Engineer: The target is a STAS/SEC14 domain-containing protein from Micrococcaceae.

Target sequence: METLIIDGGKGTLDLRRDGILYLFWQPGVGLEEADIQAAMALVNDVCHGRGRPLLVEMTGVKTVSHAGRAAFSNPSAASRIALLGSNPVDRVLADFRGPNTHPCPTRFFTDKCEAVDWLLQDAAGAR

Starting minibinder: SLAEYIIEKLREAARENPEDAFFLYEIIRIIRLKIERGVELDDDRLYSILIRGRDALEAAKRAQ

Co-folded model of the target and the binder:
């Protein structure tokens, strides 16, 4: 239940009461490979081998380094990922490297409530 | 190619976000001009074009 700090201090991870993992990047950060790896490691630790939906607040992320972008395809314990951003170009950036960019079902949203609703469909065993 | 993939994703984004379509098509035009001029568009160059386009759109929205 308490907020965890991602190694490097650029973001945080929370486990919400609804079971969604909330990953928040500080506005204005540039993300390196180590930042992505630290976030994924923390998600995997909190999951304890059980898939959980993940909400990523990326609105304020300025850039992701080449090596950081490559790390997106690494395995993750997340069962679904909702990427929350404010700009339609961020939708293109989310899928930048093509079909196998992410290890699980991933969708981009500009509305947090829609993102949460989508993530909870998976958690509720949506049909 | 990667450039053509990105152009198609930009077209999809323009269809889903009609109010921003003008800016998204301007990014497409920039990519096409570079292709016509024989510029090689690798991963890093395309990423830079997209980041600049995103920042321009955000600045235009703040300026009203």
């Amino acid at each position: 239940m308490e907020t965890l700090i991602i190694d490097g201090g650029k973001g945080t991870l929370d486990l919400r009461r609804d079971g969604i993992l909330y990953l928040f990047w500080q506005p204005g950060v540039g993300l390196e490979e180590a930042d992505i790896q630290a976030a994924m490691a923390l998600v995997n630790d909190v999951c304890h081998g059980r898939g959980r939906p993940l909400l990523v607040e990326m609105t304020g992320v300025k850039t992701v380094s080449h090596a950081g972008r490559a790390a997106f395809s690494n395995p993750s314990a997340a069962s679904r990922i909702a990427l929350l951003g404010s700009n339609p170009v961020d939708r293109v950036l989310a899928d930048f490297r093509g079909p196998n960019t992410h290890p699980c079902p991933t969708r981009f949203f500009t509305d947090k409530c829609e993102a949460v609703d989508w993530l909870l469909q998976d958690a509720a065993g949506a049909r | 190619s990667l450039a053509e993939y990105i152009i198609e994703k930009l077209r999809e984004a323009a269809r889903e976000n009609p109010e921003d379509a003008f800016f998204l098509y301007e990014i497409i035009r920039i990519i096409r001009l570079k292709i016509e001029r024989g510029v090689e568009l690798d991963d890093d160059r395309l990423y830079s074009i997209l980041i600049r386009g995103r920042d321009a759109l955000e600045a235009a929205k703040r300026a009203q």

Analyst: All structures and changes in binding here are computed predictions, not measurements.

Engineer: What do L33S and D43E do to the binder?

Analyst: L33, in helix 2, has no steady target contact. D43, in helix 3, lies against target H66 and F96 and forms salt bridges with R69 and R97. The mutant is predicted to strengthen binding and becomes the running best. S33 stays off the interface, while E43 keeps both bridges and rests on F96 and R97. The longer acid may reach the arginines more comfortably, though its effect isn't isolated.

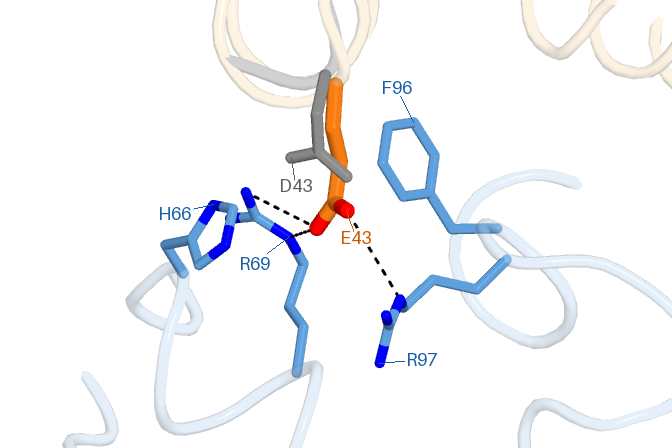
D43E beside target H66, R69, F96 and R97, with the old side chain gray, the new one orange and target residues blue. Each close-up shows one of several predicted models, with close polar atoms joined by dashes; some don't hold up in repeat predictions, and the text doesn't count them.

Engineer: How about E16G with L24Y?

Analyst: E16, in helix 1, pairs with target R91, and L24, in helix 2, sits on target P88. This mutant is much less likely to bind, by the model. Y24 hydrogen-bonds to P88's backbone and reaches V89, but G16 touches nothing, and binder K9 and D20 lose their contacts. Glycine may loosen the helix, or tyrosine may crowd the interface.

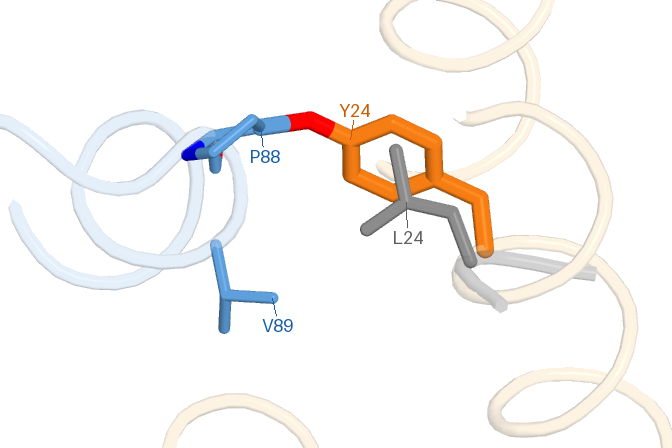
L24Y with target P88 and V89.

Engineer: And Y5H with A13Q, both in helix 1?

Analyst: Y5 hydrogen-bonds to the backbone of target D95 and leans on G98, while A13 only grazes target P88, R91 and V92. Predicted binding is essentially unchanged, so neither is kept. Q13 settles against P88 and R91, but H5 merely brushes D95, and binder E16 loses its salt bridge. Gains and losses may cancel.

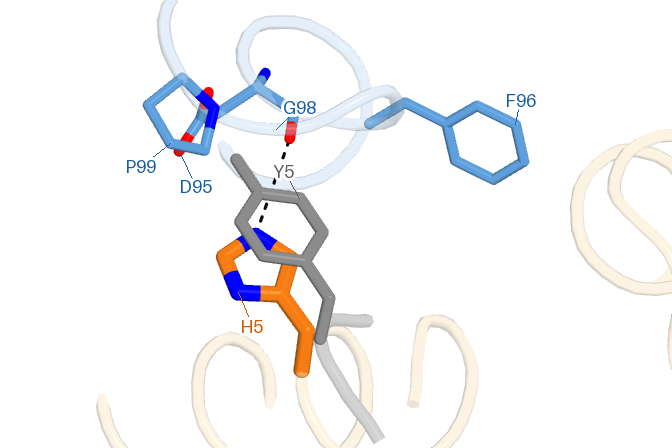
Y5H with target D95, F96, G98 and P99.

Engineer: What happens with E16A and R32E?

Analyst: E16 has that bridge to target R91, and R32, in helix 2, has no lasting contact. The model finds binding about as likely as before, and the running best stands. Neither new residue engages the target. The bridge therefore seems dispensable, which points to glycine itself or L24Y as the earlier problem.

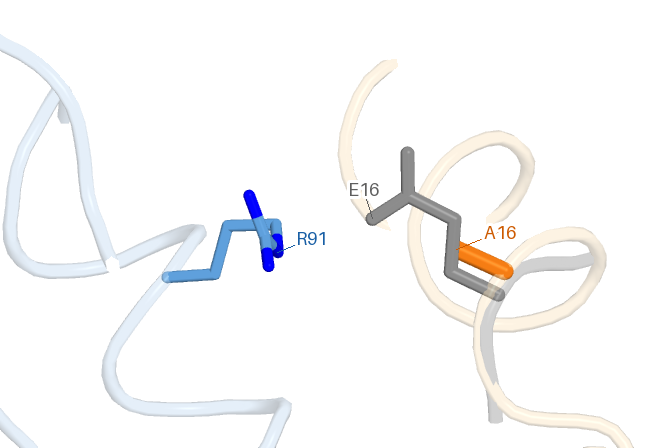
E16A with target R91.

Engineer: Suppose A13Q is paired with L50V?

Analyst: A13 has just its glancing contacts, while L50, in helix 3, covers target V89, V92, L93 and F96. The pair is predicted to strengthen binding, and both are carried forward. Q13 again meets P88 and R91 as binder E16 loses its bridge, and V50 touches only L93 and F96. Binder I27 now reaches V89, and Y5 reaches P99. The smaller valine may let the helices seat differently, although binder K9 ends up near the like charge of target R91.

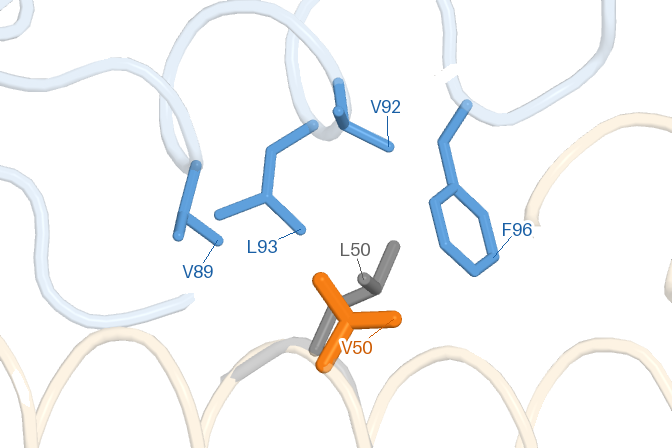
L50V with target V89, V92, L93 and F96.

Engineer: What about L2F and Y47K?

Analyst: L2, in helix 1, scarcely reaches target F96. Y47, in helix 3, hydrogen-bonds to the backbone of target V64 and nestles against R69, L93 and F96. Binding is predicted to weaken sharply. The model cannot place this binder with confidence, so there are no new contacts to read. Plausibly, lysine removes an aromatic anchor and brings positive charge near R69, though L2F could contribute.

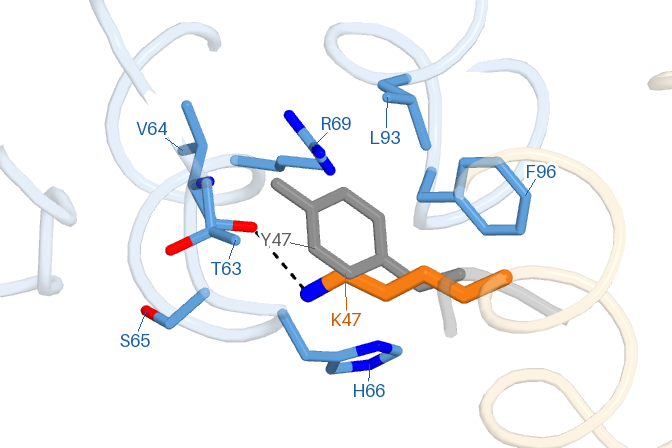
Y47K with target T63, V64, S65, H66, R69, L93 and F96.

Engineer: How do K9M and K61R fare?

Analyst: K9, in helix 1, rests on target V92 close to R91, and K61, in helix 3, makes no steady contact. By the model, this mutant is more likely to bind, and it becomes the running best. M9 lies against target V92 and D95, while R61 hydrogen-bonds to the backbone of target S86 and touches N87. Relieved charge repulsion and the added hydrogen bond could each help.

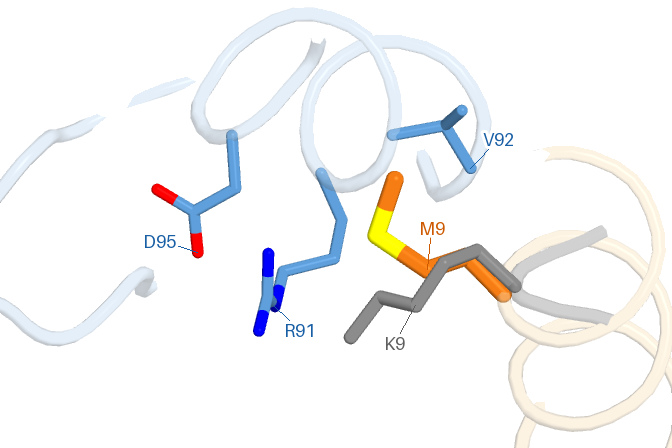
K9M with target R91, V92 and D95.

Engineer: What if Y5H comes with L24V?

Analyst: Y5 now touches target G98 and P99 besides bonding to D95's backbone, and L24 still sits on target P88. The combination is predicted to weaken binding. H5 retains only G98, and V24 just skims P88 and V89. Both shorter side chains seem to fall short of their partners, but their shares of the loss can't be separated.

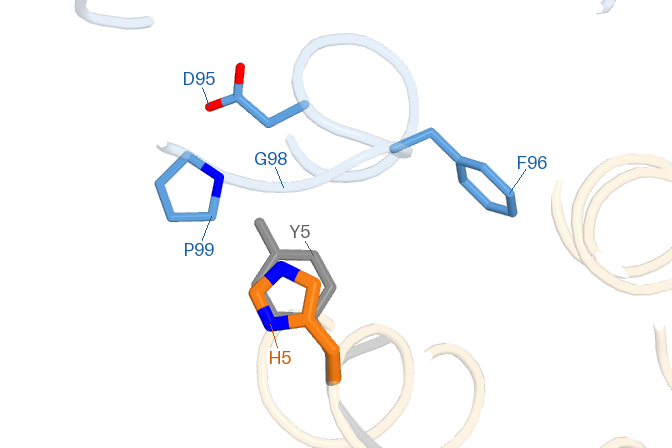
Y5H with target D95, F96, G98 and P99.

Engineer: And M9F with E43Q?

Analyst: M9 contacts target V92 and D95, while E43 bridges to target R69 and R97 and lies against F96. The model makes this mutant less likely to bind. F9 keeps methionine's partners and adds R91. Q43 hydrogen-bonds to R69 and touches H66 and F96, but a neutral amide cannot form salt bridges. Lost charge pairing is a likely cost, though the bulkier F9 may matter too.

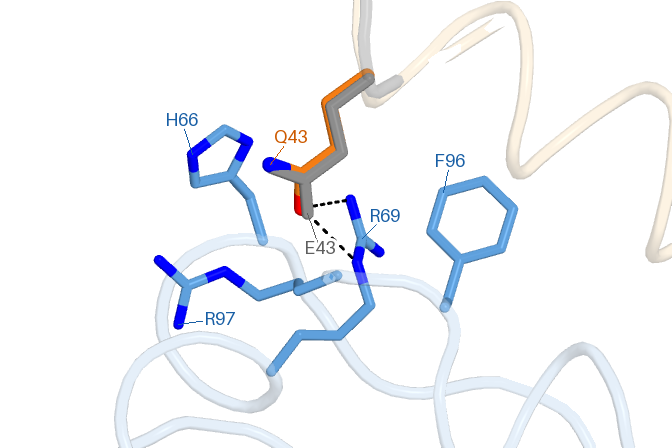
E43Q with target H66, R69, F96 and R97.

Engineer: What do N17D and I51V change?

Analyst: N17, in the loop after helix 1, touches target P88, and I51, in helix 3, touches target L93. Together they are predicted to weaken binding. Both replacements keep those partners, but binder D55 loses a salt bridge to target K62. That may contribute, though the contacts give no clear explanation.

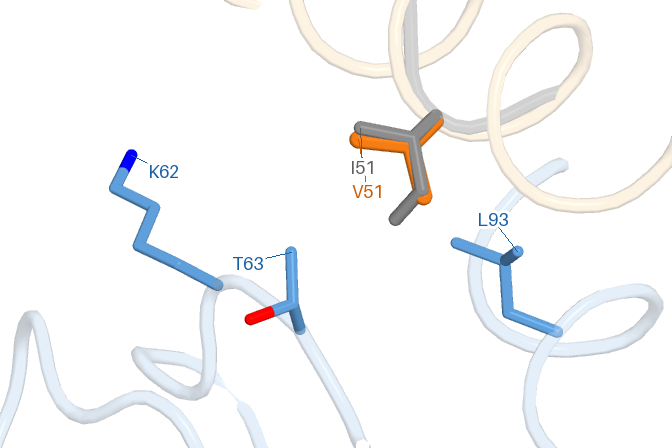
I51V with target K62, T63 and L93.

Engineer: How about D20L and R61I?

Analyst: D20, in helix 2, rests on target P88, and R61 engages target S86 and N87. Predicted binding stays about level, so the running best is retained. L20 still meets P88, while I61 has no steady partner. Either the arginine's hydrogen bond matters little, or leucine against the nonpolar proline makes up for it.

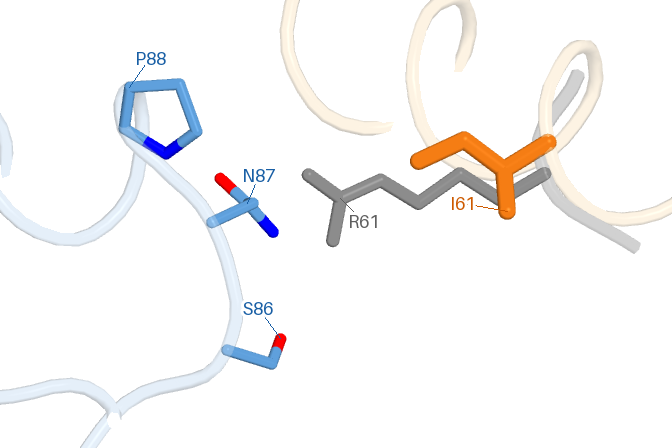
R61I with target S86, N87 and P88.

Engineer: What happens with E43W and E58N?

Analyst: E43 pairs with target R69 and R97. E58, also in helix 3, hydrogen-bonds to target N87 near the like charge of D90. The prediction is for much weaker binding. N58 keeps its hydrogen bond without the repulsion, but W43 touches only F96, and binder Y5 loses its bond to target D95. Aromatic bulk seems a poor substitute for the salt bridges.

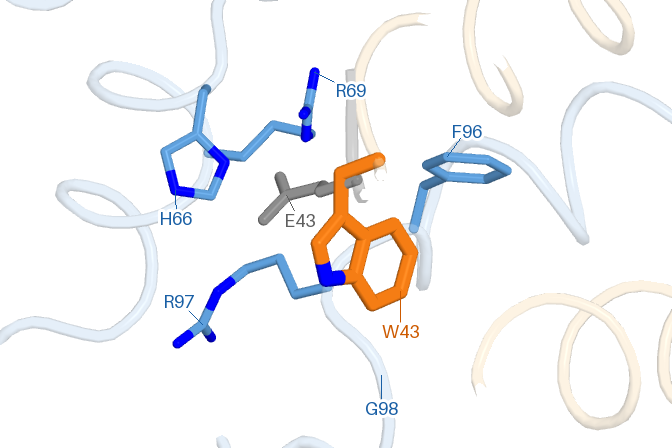
E43W with target H66, R69, F96, R97 and G98.

Engineer: And L46A with Y47F?

Analyst: L46, in helix 3, lies on target F96, and Y47 bonds to target V64's backbone amid R69, L93 and F96. This mutant is far less likely to bind, by the model. A46 still touches F96 and F47 keeps the ring contacts, but without the hydroxyl the hydrogen bond is gone. Binder I6 and D55 also lose hold of target V92 and K62, respectively. The hydroxyl may fix the helix's position, although shrinking L46 could also be costly.

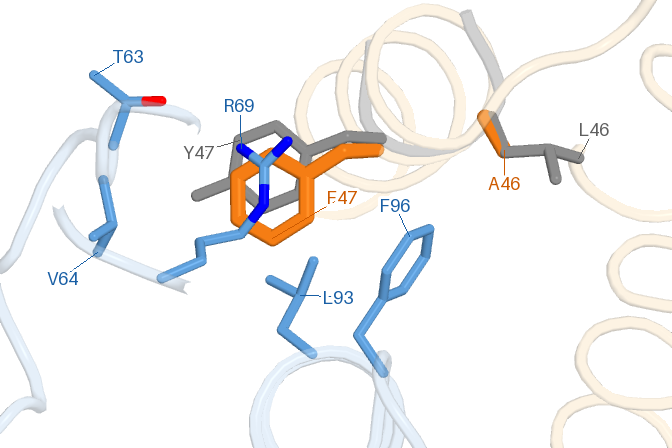
Y47F and L46A with target T63, V64, R69, L93 and F96.

Engineer: What about E43A and Y47R?

Analyst: E43 bridges to target R69 and R97, and Y47 contacts target V64, R69, L93 and F96. Binding is predicted to weaken greatly, and no reliable bound arrangement emerges. Removing an acid while adding a positive charge probably sets the binder against the target's arginines, and the tyrosine's ring and hydroxyl go as well.

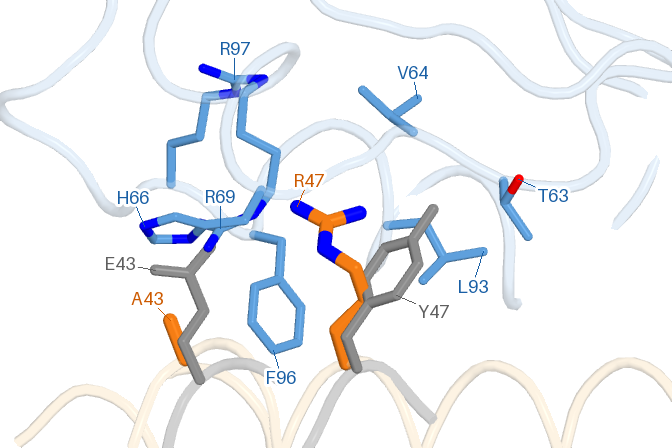
Y47R and E43A with target T63, V64, H66, R69, L93, F96 and R97.

Engineer: How do D20P and I51L fare?

Analyst: D20 touches target P88, and I51 touches target L93. The model rates binding as less likely. Both contacts survive, and L51 adds target T63, so the contacts don't account for the decline. Proline might disturb helix 2, or leucine's different branching might fit less well.

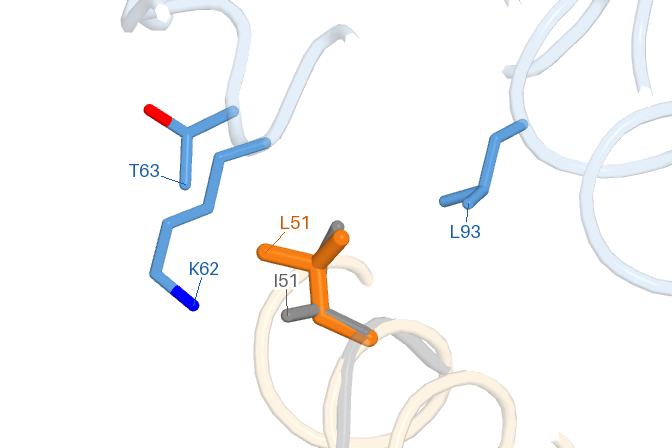
I51L with target K62, T63 and L93.

Engineer: And E43R with R61E?

Analyst: E43 has its bridges to target R69 and R97, and R61 its contacts with target S86 and N87. This double charge reversal is predicted to weaken binding substantially. R43 touches H66 and F96 but forms no bridge, E61 has no steady contact, and binder Y5 loses its hydrogen bond. Since R61 was replaceable alongside D20L, repulsion between R43 and the target's arginines is the likelier cause.

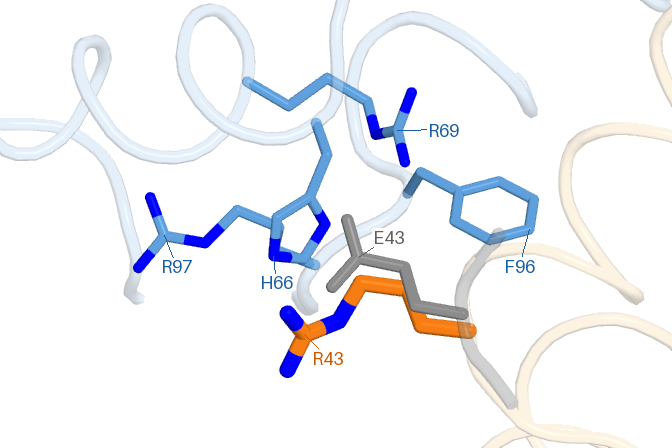
E43R with target H66, R69, F96 and R97.

Engineer: Which design comes out best overall?

Analyst: The one carrying K9M, A13Q, L33S, D43E, L50V and K61R. It is predicted to bind far more strongly than the starting design, and the model is confident of its interface.

Final sequence: SLAEYIIEMLREQARENPEDAFFLYEIIRIIRSKIERGVELDEDRLYSIVIRGRDALEAARRAQ

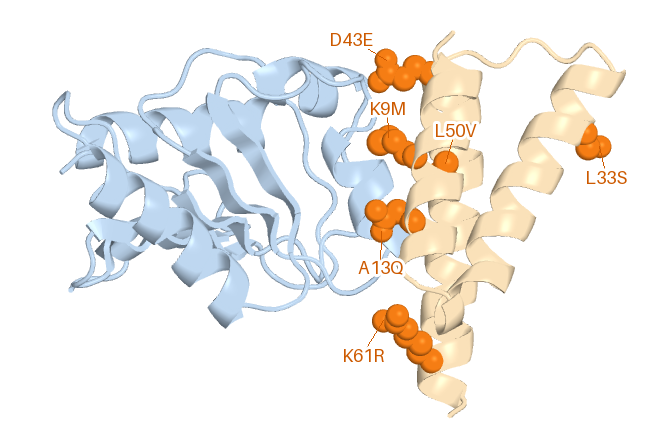
The final complex, with the target pale blue, the binder pale orange and side chains that differ from the start as orange spheres.

Engineer: So what does this target want from a binder?

Analyst: The predictions favor acids facing target R69 and R97, supplied by binder E43 and, for R69, D44. They also favor tyrosine at binder 47, with its ring against target L93 and F96 and its hydroxyl available to V64's backbone. Binder R54 holds the backbone of target V61 and K62 and pairs with D90, though no mutant probes it.

The target's nonpolar stretch of P88, V89, V92, L93 and F96 appears to suit aliphatic side chains, here binder I6, M9, L10, L24, I27, L46, V50 and I51. Bigger need not be better, as V50 suggests. At the edges, the favored design has binder Y5 bonding to target D95, neutral M9 and Q13 near target R91, and R61 reaching target S86, although R61 and the E16 bridge appear optional.

The predictions argue against neutral or positive residues at binder 43, replacing Y47, and possibly glycine or proline at helix ends. Because the mutations all come in pairs, these single-position preferences remain inferences.